Mutating an antibody Fv against a PsbP domain

A tyrosine sat on one of the target's helices, with an arginine of the starting antibody lying against it. The target was a PsbP C-terminal domain-containing protein from the Elliptochloris clade. Every structure and binding effect I describe was computed, not measured.

Target sequence: MHTAERRGVLLGLSAAALAALQLPAWAADEESGATQVFYGLAAPPTSYGGYGGNAKEAAKYTFEYPVGWKIDTIGKNEKGMQGIDSRVRNPRNKGQAAYVVTFGRAGEDNKKFKLGDVEQTLAGFAGADYDLQDALTESADKHSSTREVDGQQFYDYDVLGPSISYLASVTLKGGKVFALFVKSPTKTFAADEAKLRSLVASFKTV

Starting antibody: VH: EVQLVESGGGLVQPGGSLRLSCAASGFDIDNQQLSWVRQAPGKGLEWVANIRQDGDKQYYLDSLKGRFTISRDNAKNSLYLQMNSLRAEDTAVYYCARLNGPPFQGHPPWGQGTLVTVSS VL: DIQMTQSPSSLSASVGDRVTITCRASQGKIIVVAWYQQKPGKAPKLLLYAADWPQSGVPSRFSGSGSGTDFTLTISSLQPEDFATYYCQQKSSRPVTFGQGTKVEIK

The predicted pose of the binder on its target:
């Protein structure tokens, strides 16, 4: 029984070791700010679950989103009537999500389509998106700006509403509009602001 | 083809009631906001009411609150307007319409309208 | 409430003329404006969404512009089928409101 002293050392394990065991791997990754790439196809839904083995080569847009966020399945009404191509959602914060709306024109309507007025462009998405509509109506803190990346114009937006806040980025590529929206409950927006802005800043078309 | 068709209009005396119906065909109205818009003879367009896609919120022109009720039945693909305590100034063509959303890639429907005449 | 004031209330023009209709919102910073065409006895048809986004199939002669509270519908070369009443509409605040209309008559 000369090993009784070893048992006393094991019983002396600190609260720090127990605290380290309390964090699951996904929670630690989310806290560290790890991200992953979403590859968006901007295609008509021809089969459910549509990102097969060539998504990286077939992508029309990309953005980087936090590890631990969930990719939603997009319903046919969301795609067909609202133009939603993709959505990722924070499972730990119910109102926090990023989604992409794509809209294209066919035939000769497509040849000269350009993004219009910067303020009108954002507001045009609010019709079927009542959280965005309410944010635009109720916010006293709205900002818009334009930027150019490699000859491609982007319209960027902050809409800081009383209950829900939005960041958005809209661009045109190959006759198709791509609009990324990031929404968050306003009460948690400030705490996650850098993460949400990094998601928007990573938005690119291919 | 995509259609909205209004019905239920007609002649009614002041103080009377009517229920308008709007039947959608060629598309599902679930997940869509819908509106009633009216137009008095020789006058412009006036928004009456709007209902969210799940029916959880309804919005009315302030002067019509308490007299008009918008409702929907997504299973029947239909929108309704209950109009009570009707007055002569409610005489109009009533349209069922989609006023909200990004631009459609088709022809968004307005109905052809149903005439309500309030006259003694 | 946001009131929309259209100008002019009516106009007469010849085929080929450039026609401009204006619409002013009484207040607000970011106003969503749509433009409708209505022919006699018919329901309104959406021409432009978000001020300058044409609906599919709308002829290129119809264009829109504007920001803040001031918005314009332009018909660059008036055609005989453009005889109609035109309405602007705001969707930025409830109640949704329309302008009083502009009747365009062909000389």
């Amino acid at each position: 029984m000369h090993t009784a002293e070893r048992r006393g050392v094991l019983l002396g394990l600190s609260a720090a070791a127990l605290a380290a065991l309390q964090l699951p791997a996904w929670a630690a990754d989310e806290e560290s700010g790890a991200t992953q790439v979403f590859y968006g196809l901007a295609a008509p839904p021809t089969s459910y679950g549509g990102y097969g083995g060539n998504a990286k080569e077939a992508a029309k847009y990309t953005f980087e989103y936090p590890v631990g966020w969930k990719i939603d399945t997009i319903g046919k009404n969301e795609k067909g009537m609202q133009g939603i191509d993709s959505r990722v959602r924070n499972p730990r914060n119910k109102g926090q999500a990023a989604y992409v709306v794509t809209f294209g024109r066919a035939g000769e309507d497509n040849k000269k389509f350009k993004l219009g007025d910067v303020e009108q462009t954002l507001a045009g998405f609010a019709g079927a998106d009542y959280d965005l509509q309410d944010a635009l109506t109720e916010s006293a803190d709205k900002h818009s700006s334009t930027r150019e990346v490699d000859g491609q114009q982007f319209y960027d937006y902050d809409v800081l509403g009383p209950s829900i806040s939005y960041l958005a980025s809209v661009t045109l590529k190959g006759g198709k509009v791509f609009a990324l929206f990031v929404k968050s409950p306003t009460k948690t927006f400030a705490a996650d602001e850098a993460k949400l802005r990094s998601l928007v800043a990573s938005f690119k078309t291919v | 083809e995509v259609q909205l068709v209004e019905s239920g209009g007609g002649l009614v005396q002041p103080g009377g009631s009517l229920r308008l119906s709007c039947a959608a065909s060629g598309f599902d109205i679930d997940n869509q906001q819908l509106s009633w818009v009216r137009q008095a003879p020789g006058k412009g367009l006036e928004w009456v009411a709007n209902i969210r896609q799940d029916g959880d919120k309804q919005y009315y022109l302030d002067s019509l609150k308490g007299r008009f009720t918008i409702s929907r039945d997504n299973a029947k693909n239909s929108l309704y307007l209950q109009m009570n305590s009707l007055r002569a100034e409610d005489t109009a063509v009533y349209y069922c319409a989609r006023l909200n959303g990004p631009p459609f890639q088709g022809h968004p429907p307005w109905g052809q309208g149903t005439l309500v005449t309030v006259s003694s | 409430d946001i009131q929309m004031t259209q100008s002019p209330s009516s106009l007469s023009a010849s085929v080929g003329d450039r026609v401009t209709i204006t619409c002013r919102a009484s207040q607000g910073k970011i106003i969503v404006v749509a433009w409708y065409q209505q022919k006699p006895g018919k329901a309104p048809k959406l021409l432009l969404y978000a001020a300058d986004w044409p609906q599919s199939g709308v002829p290129s002669r119809f264009s829109g512009s504007g920001s803040g509270t001031d918005f314009t519908l332009t018909i660059s070369s008036l055609q005989p089928e453009d005889f109609a009443t035109y309405y602007c509409q705001q969707k930025s605040s409830r109640p949704v409101t329309f302008g009083q209309g502009t009747k365009v008559e062909i000389k």

Numbering runs sequentially along each chain rather than by an antibody scheme. That tyrosine was target Y130, and the arginine heavy R52. Each variant was built on the best design so far, the incumbent, and compared with it.

1. With heavy D30G and light I31D, Y49R and K91P, predicted binding was reduced. Light I31 had hydrogen-bonded through its backbone to target Q120, while light Y49 had lain against target G124 and bonded to its backbone. The other two had made only glancing contacts. The variant had no reliable pose, so I couldn't assign blame.

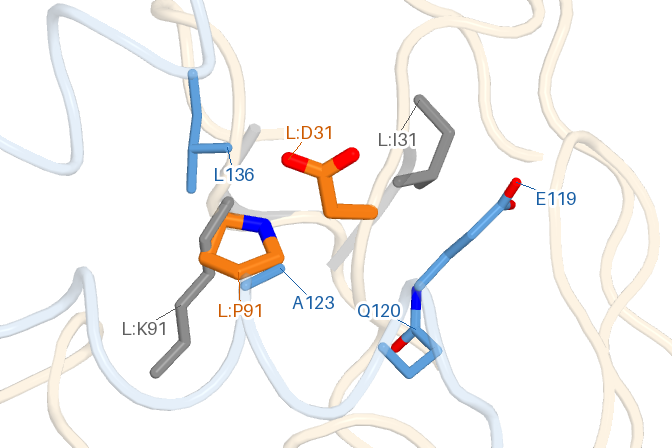
Light I31D and K91P, laid onto the earlier pose near target E119, Q120, A123 and L136, with old side chains gray, new ones orange and target residues blue. Throughout, dashed lines are the polar contacts of just the one model drawn; some don't hold up in repeat predictions, and the text doesn't count them.

2. I'd call light Y49R, D52N, S92T and R94M a predicted loser. Light S92 had bonded through its backbone to target T137, and light R94 had a hydrogen bond to target Q133 and a salt bridge to D134. Methionine cannot replace that charge, but the pose was again uncertain, and Y49R was common to both setbacks.

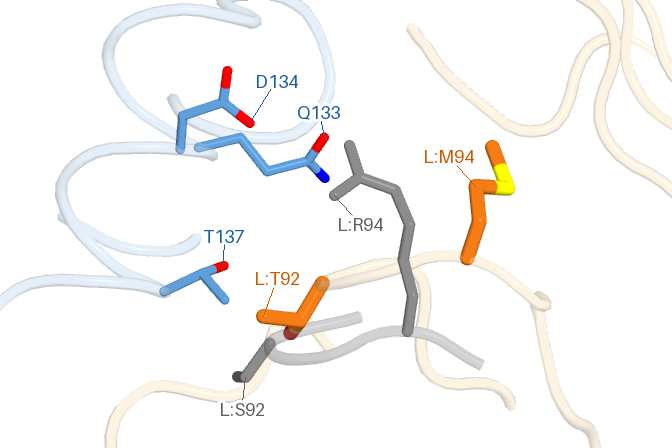
Light S92T and R94M near target Q133, D134 and T137.

3. For heavy D30G, P102F and F104Y with light W53Y, the computed verdict was strongly beneficial. In CDR-H3, heavy P102 had held no steady contact, whereas phenylalanine reached target Q82, G83, V101, F103 and F125. Heavy Y104 rested on target F103, and heavy G30 had no lasting partner. In CDR-L2, light W53 had lain on target F113 and V177; tyrosine met F113, L115, G116, T121 and F125, hydrogen-bonding to T121 and the G116 backbone. Covering this greasy patch while satisfying its polar groups plausibly helped, but the pose shifted and no mutation was isolated. All four were carried forward.

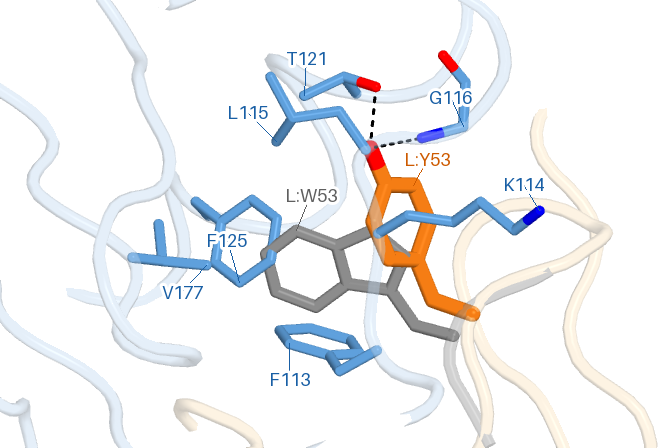
Light W53Y among target F113, L115, G116, T121, F125 and V177.

4. Heavy N31D and Y59W sent predicted binding down against the new incumbent. In CDR-H1, aspartate kept the asparagine's hydrogen bonds to target N77 and Q82, but its packing moved from Q82 to N77. Neither residue at heavy 59 held a steady contact. A negative charge near target E78 may have been unwelcome, though the contacts settled little.

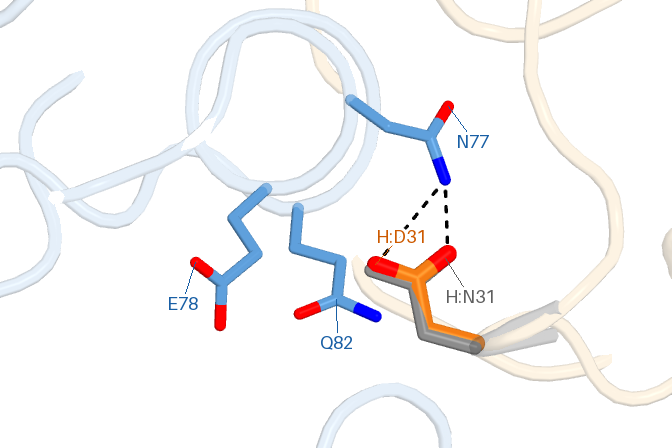
Heavy N31D near target N77, E78 and Q82.

5. If I had to sum up heavy N31F with light Y53N, the prediction was far worse. No dependable pose emerged. Asparagine at light 53 probably couldn't cover target F113, L115 and F125 as the ring had, while phenylalanine at heavy 31 had no group to bond with target N77. Their effects couldn't be separated.

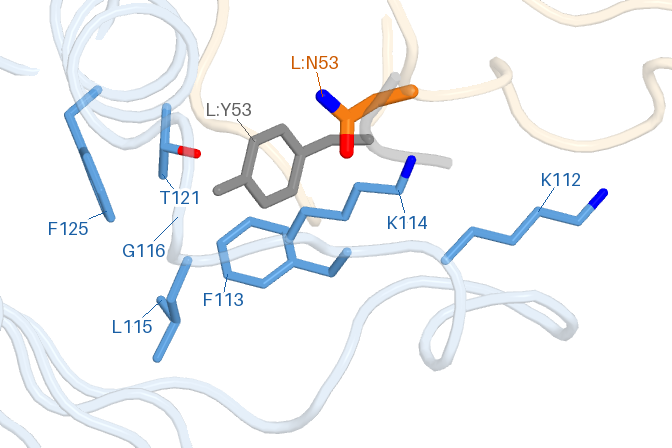
Light Y53N near target F113, L115, G116, T121 and F125.

6. After heavy N31Q and light A51F, modelled binding was sharply reduced. Heavy Q31 kept the backbone bond to target Q82 but only packed against N77. Light F51 met target Q120, as alanine had, and nearby light Y53 lost its packing on target G116. I suspected crowding in CDR-L2, although these modest changes hardly explained so large a drop.

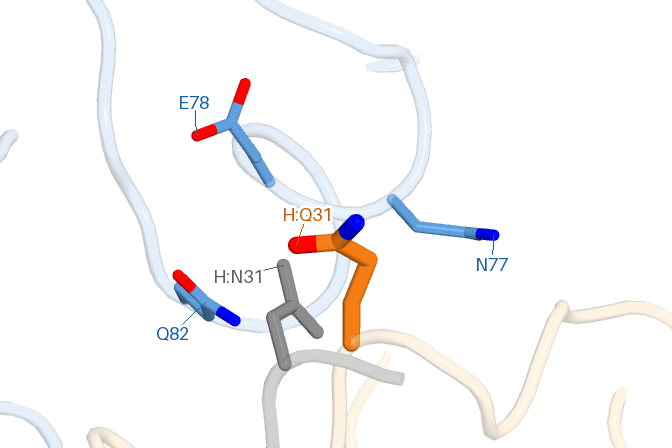
Heavy N31Q near target N77, E78 and Q82.

7. I'd call heavy N31Y a predicted winner. Tyrosine gave up the asparagine's hydrogen bonds but spread across target N77, E78, M81 and Q82, and its backbone bonded to target Y130. Heavy D28 also traded its earlier contacts with target N77 for a side-chain hydrogen bond. A broad ring with a polar tip seemed to suit this partly polar helix, which cast suspicion in variant 5 toward light Y53N. Heavy Y31 joined the incumbent.

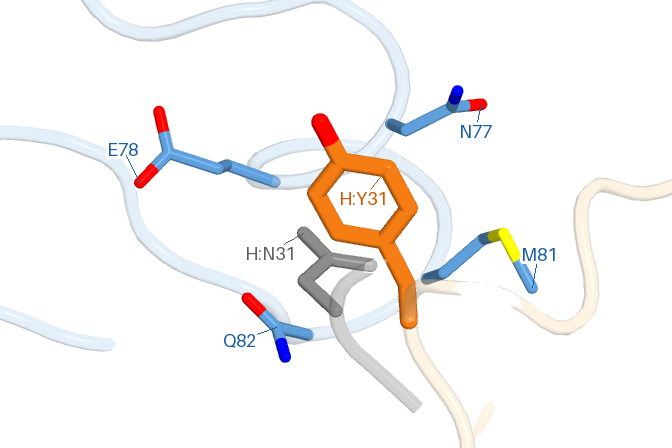
Heavy N31Y against target N77, E78, M81 and Q82.

8. On light D52S with S56F, the computed verdict was beneficial. Before and after, light 52 only grazed target G116 and D117, and light 56 only grazed target R105. Removing an acid near D117 might have eased repulsion, but the contacts didn't explain the gain. Both mutations were kept.

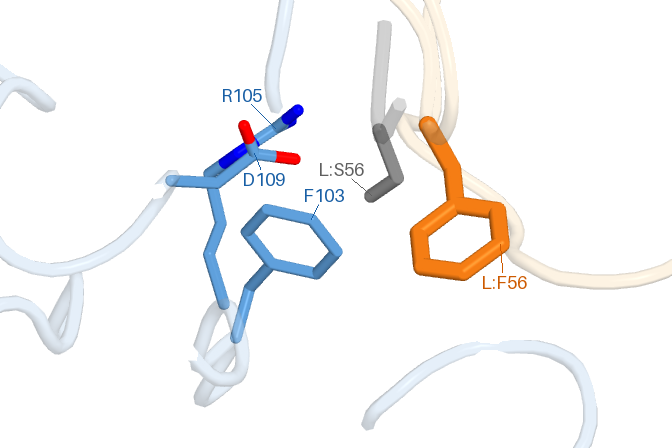
Light S56F near target F103, R105 and D109.

9. Heavy R52L with light F56K took predicted binding far below the incumbent's. In CDR-H2, heavy R52 had lain against target Y130 and formed salt bridges with D131 and D134. Leucine held no steady contact, nor did light K56. The pose shifted, pulling heavy Y31 off target M81 and Q82 and breaking heavy Q33's bond to target Q133. Losing the charge facing two aspartates was the likelier cause, though it wasn't tested alone.

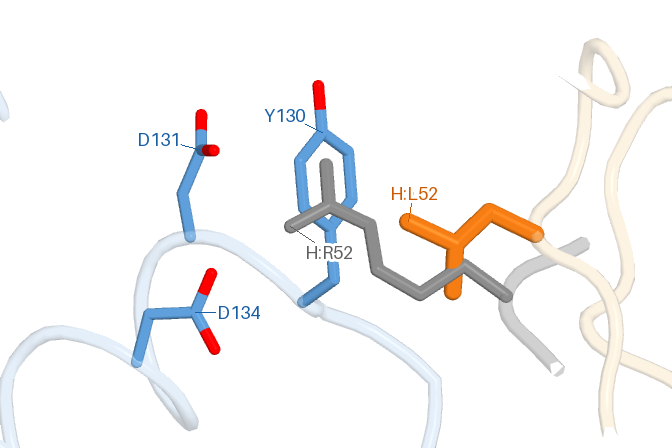
Heavy R52L near target Y130, D131 and D134.

10. If I had to sum up heavy D28G and P103Y with light V32F and K91R, the forecast was much worse. Heavy Y103 added target F113, T121 and G124 to the proline's partners. Light F32 reached beyond target A123 to A126, Q133 and L136, light R91 bonded to target Q133, and heavy 28 stayed marginal. But the pose moved, and heavy Y31 left target N77, M81 and Q82. The added bulk may have bought local contacts at the expense of the overall fit.

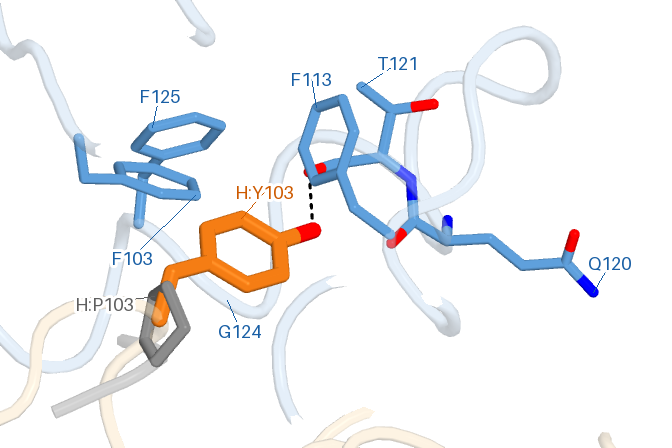
Heavy P103Y among target F103, F113, T121, G124 and F125.

11. After heavy Q53I, predicted binding was reduced. Isoleucine still lay against target Y130, but hydrogen bonds from heavy D54 to target Y130 and from heavy Y59 to target D134 disappeared, as did heavy Y31's packing on target M81. I inferred that a branched, nonpolar side chain unsettled this polar loop.

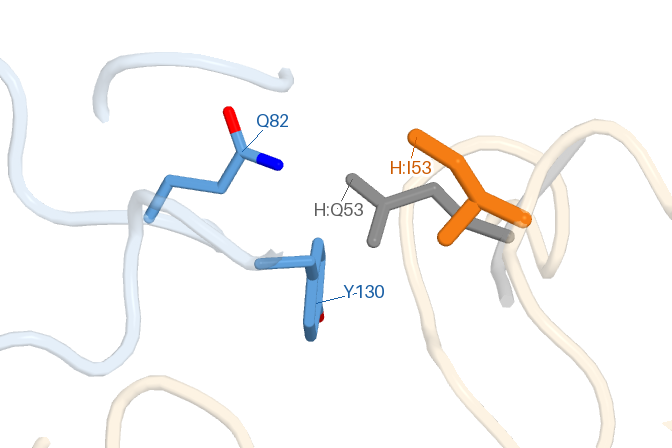
Heavy Q53I near target Q82 and Y130.

12. I'd call light S93G neutral in the prediction. Serine and glycine alike just brushed target T137, and a new backbone bond from light K91 to that threonine brought no clear benefit. The incumbent stayed.

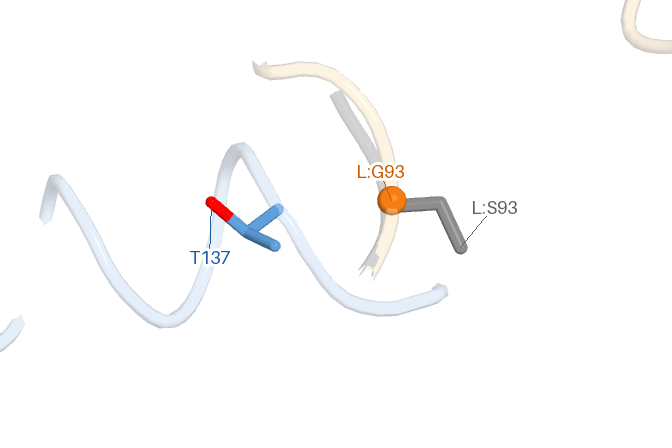
Light S93G near target T137.

13. For heavy Q105R, the computed verdict was inconsequential. Glutamine had only skimmed target F103, and arginine found no steady partner, so there was apparently little to lose. It was not adopted.

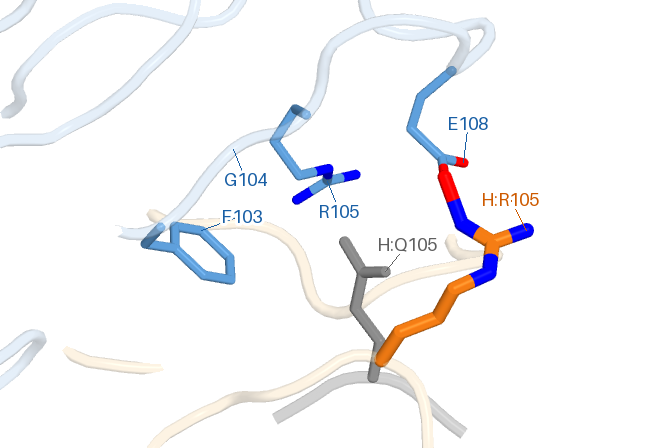
Heavy Q105R near target F103, G104, R105 and E108.

14. Heavy F27Y with Q32M left modelled binding flat. Both positions rested on target M81 before and after, suggesting that this flexible methionine accepted various neighbours. New bonds from heavy R98 to the target M81 backbone and from light K91 to target T137 weren't enough to displace the incumbent.

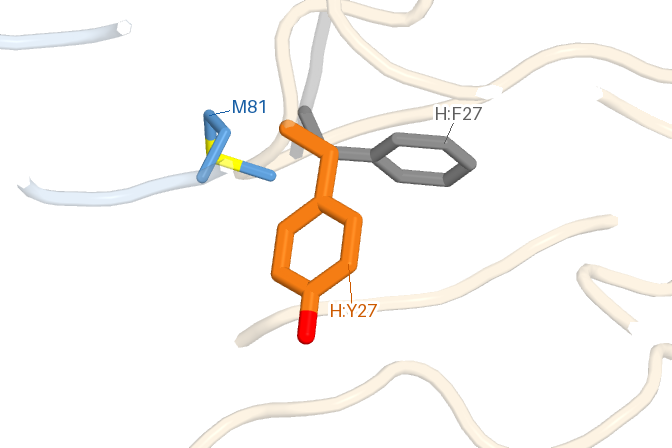
Heavy F27Y beside target M81.

15. In a word, heavy D28N was predicted to be neutral. Both residues made only faint contact with target N77 and M81, so the charge seemed to matter little. Aspartate stayed.

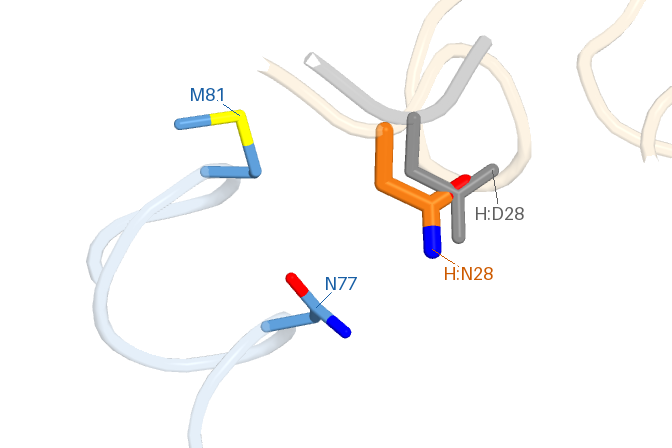
Heavy D28N near target N77 and M81.

16. After heavy P103A, predicted binding was essentially unchanged. Alanine kept the proline's packing on target F103 and F125 and, having a backbone NH, could form a main-chain bond with target G124. Heavy F102, however, lost target Q82, G83 and V101. Gain and loss may have cancelled, and proline remained.

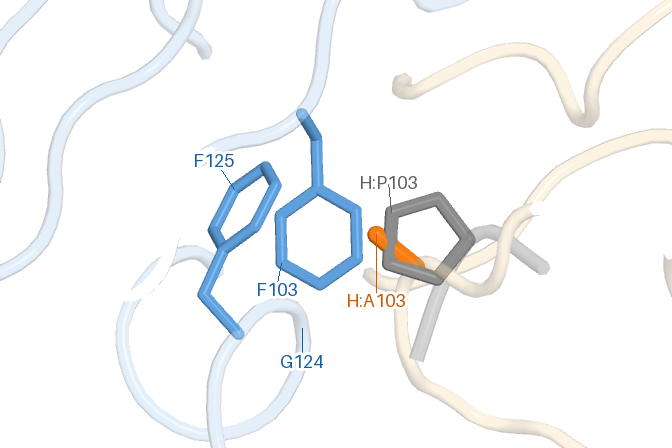
Heavy P103A near target F103, G124 and F125.

The best design overall was variant 8, carrying heavy D30G, N31Y, P102F and F104Y and light D52S, W53Y and S56F. It was predicted to bind far better than the start, with a confidently modelled interface.

Final antibody: VH: EVQLVESGGGLVQPGGSLRLSCAASGFDIGYQQLSWVRQAPGKGLEWVANIRQDGDKQYYLDSLKGRFTISRDNAKNSLYLQMNSLRAEDTAVYYCARLNGFPYQGHPPWGQGTLVTVSS VL: DIQMTQSPSSLSASVGDRVTITCRASQGKIIVVAWYQQKPGKAPKLLLYAASYPQFGVPSRFSGSGSGTDFTLTISSLQPEDFATYYCQQKSSRPVTFGQGTKVEIK

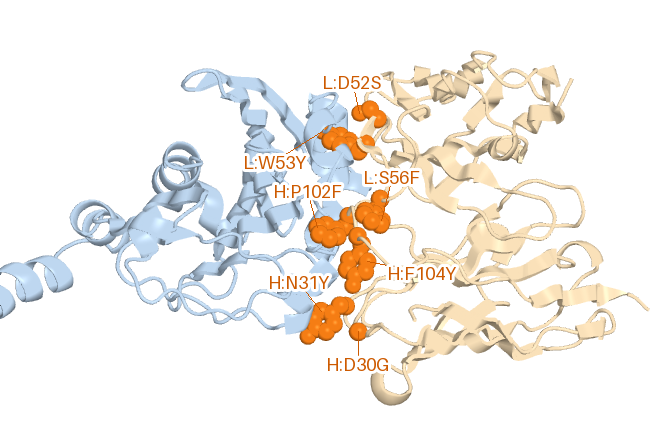
The final complex, with the target pale blue, the antibody pale orange and the side chains that differ from the start as orange spheres.

So what did this target want? The predictions favored aromatic rings in three places. Tyrosine at heavy 31, the only gain isolated, covered the target helix from N77 to Q82. Phenylalanine at heavy 102 lay against target Q82, G83, V101 and G127. Tyrosine at light 53 covered target F113, L115 and F125 while bonding to G116 and T121.

Around target Y130, they favored polar and positive partners: heavy Q33, Q53, D54 and Y59, with arginines at heavy 52 and light 94 facing target D131, D134 and E138. Heavy 103 accepted small side chains, while heavy 28, heavy 105 and light 93 tolerated the swaps tried.

The predictions argued against isoleucine at heavy 53. Less directly, since these came in combinations, they disfavored removing either arginine, replacing light Y49 with arginine, shrinking light Y53 to asparagine, and adding bulk at light 32, light 51 or heavy 103.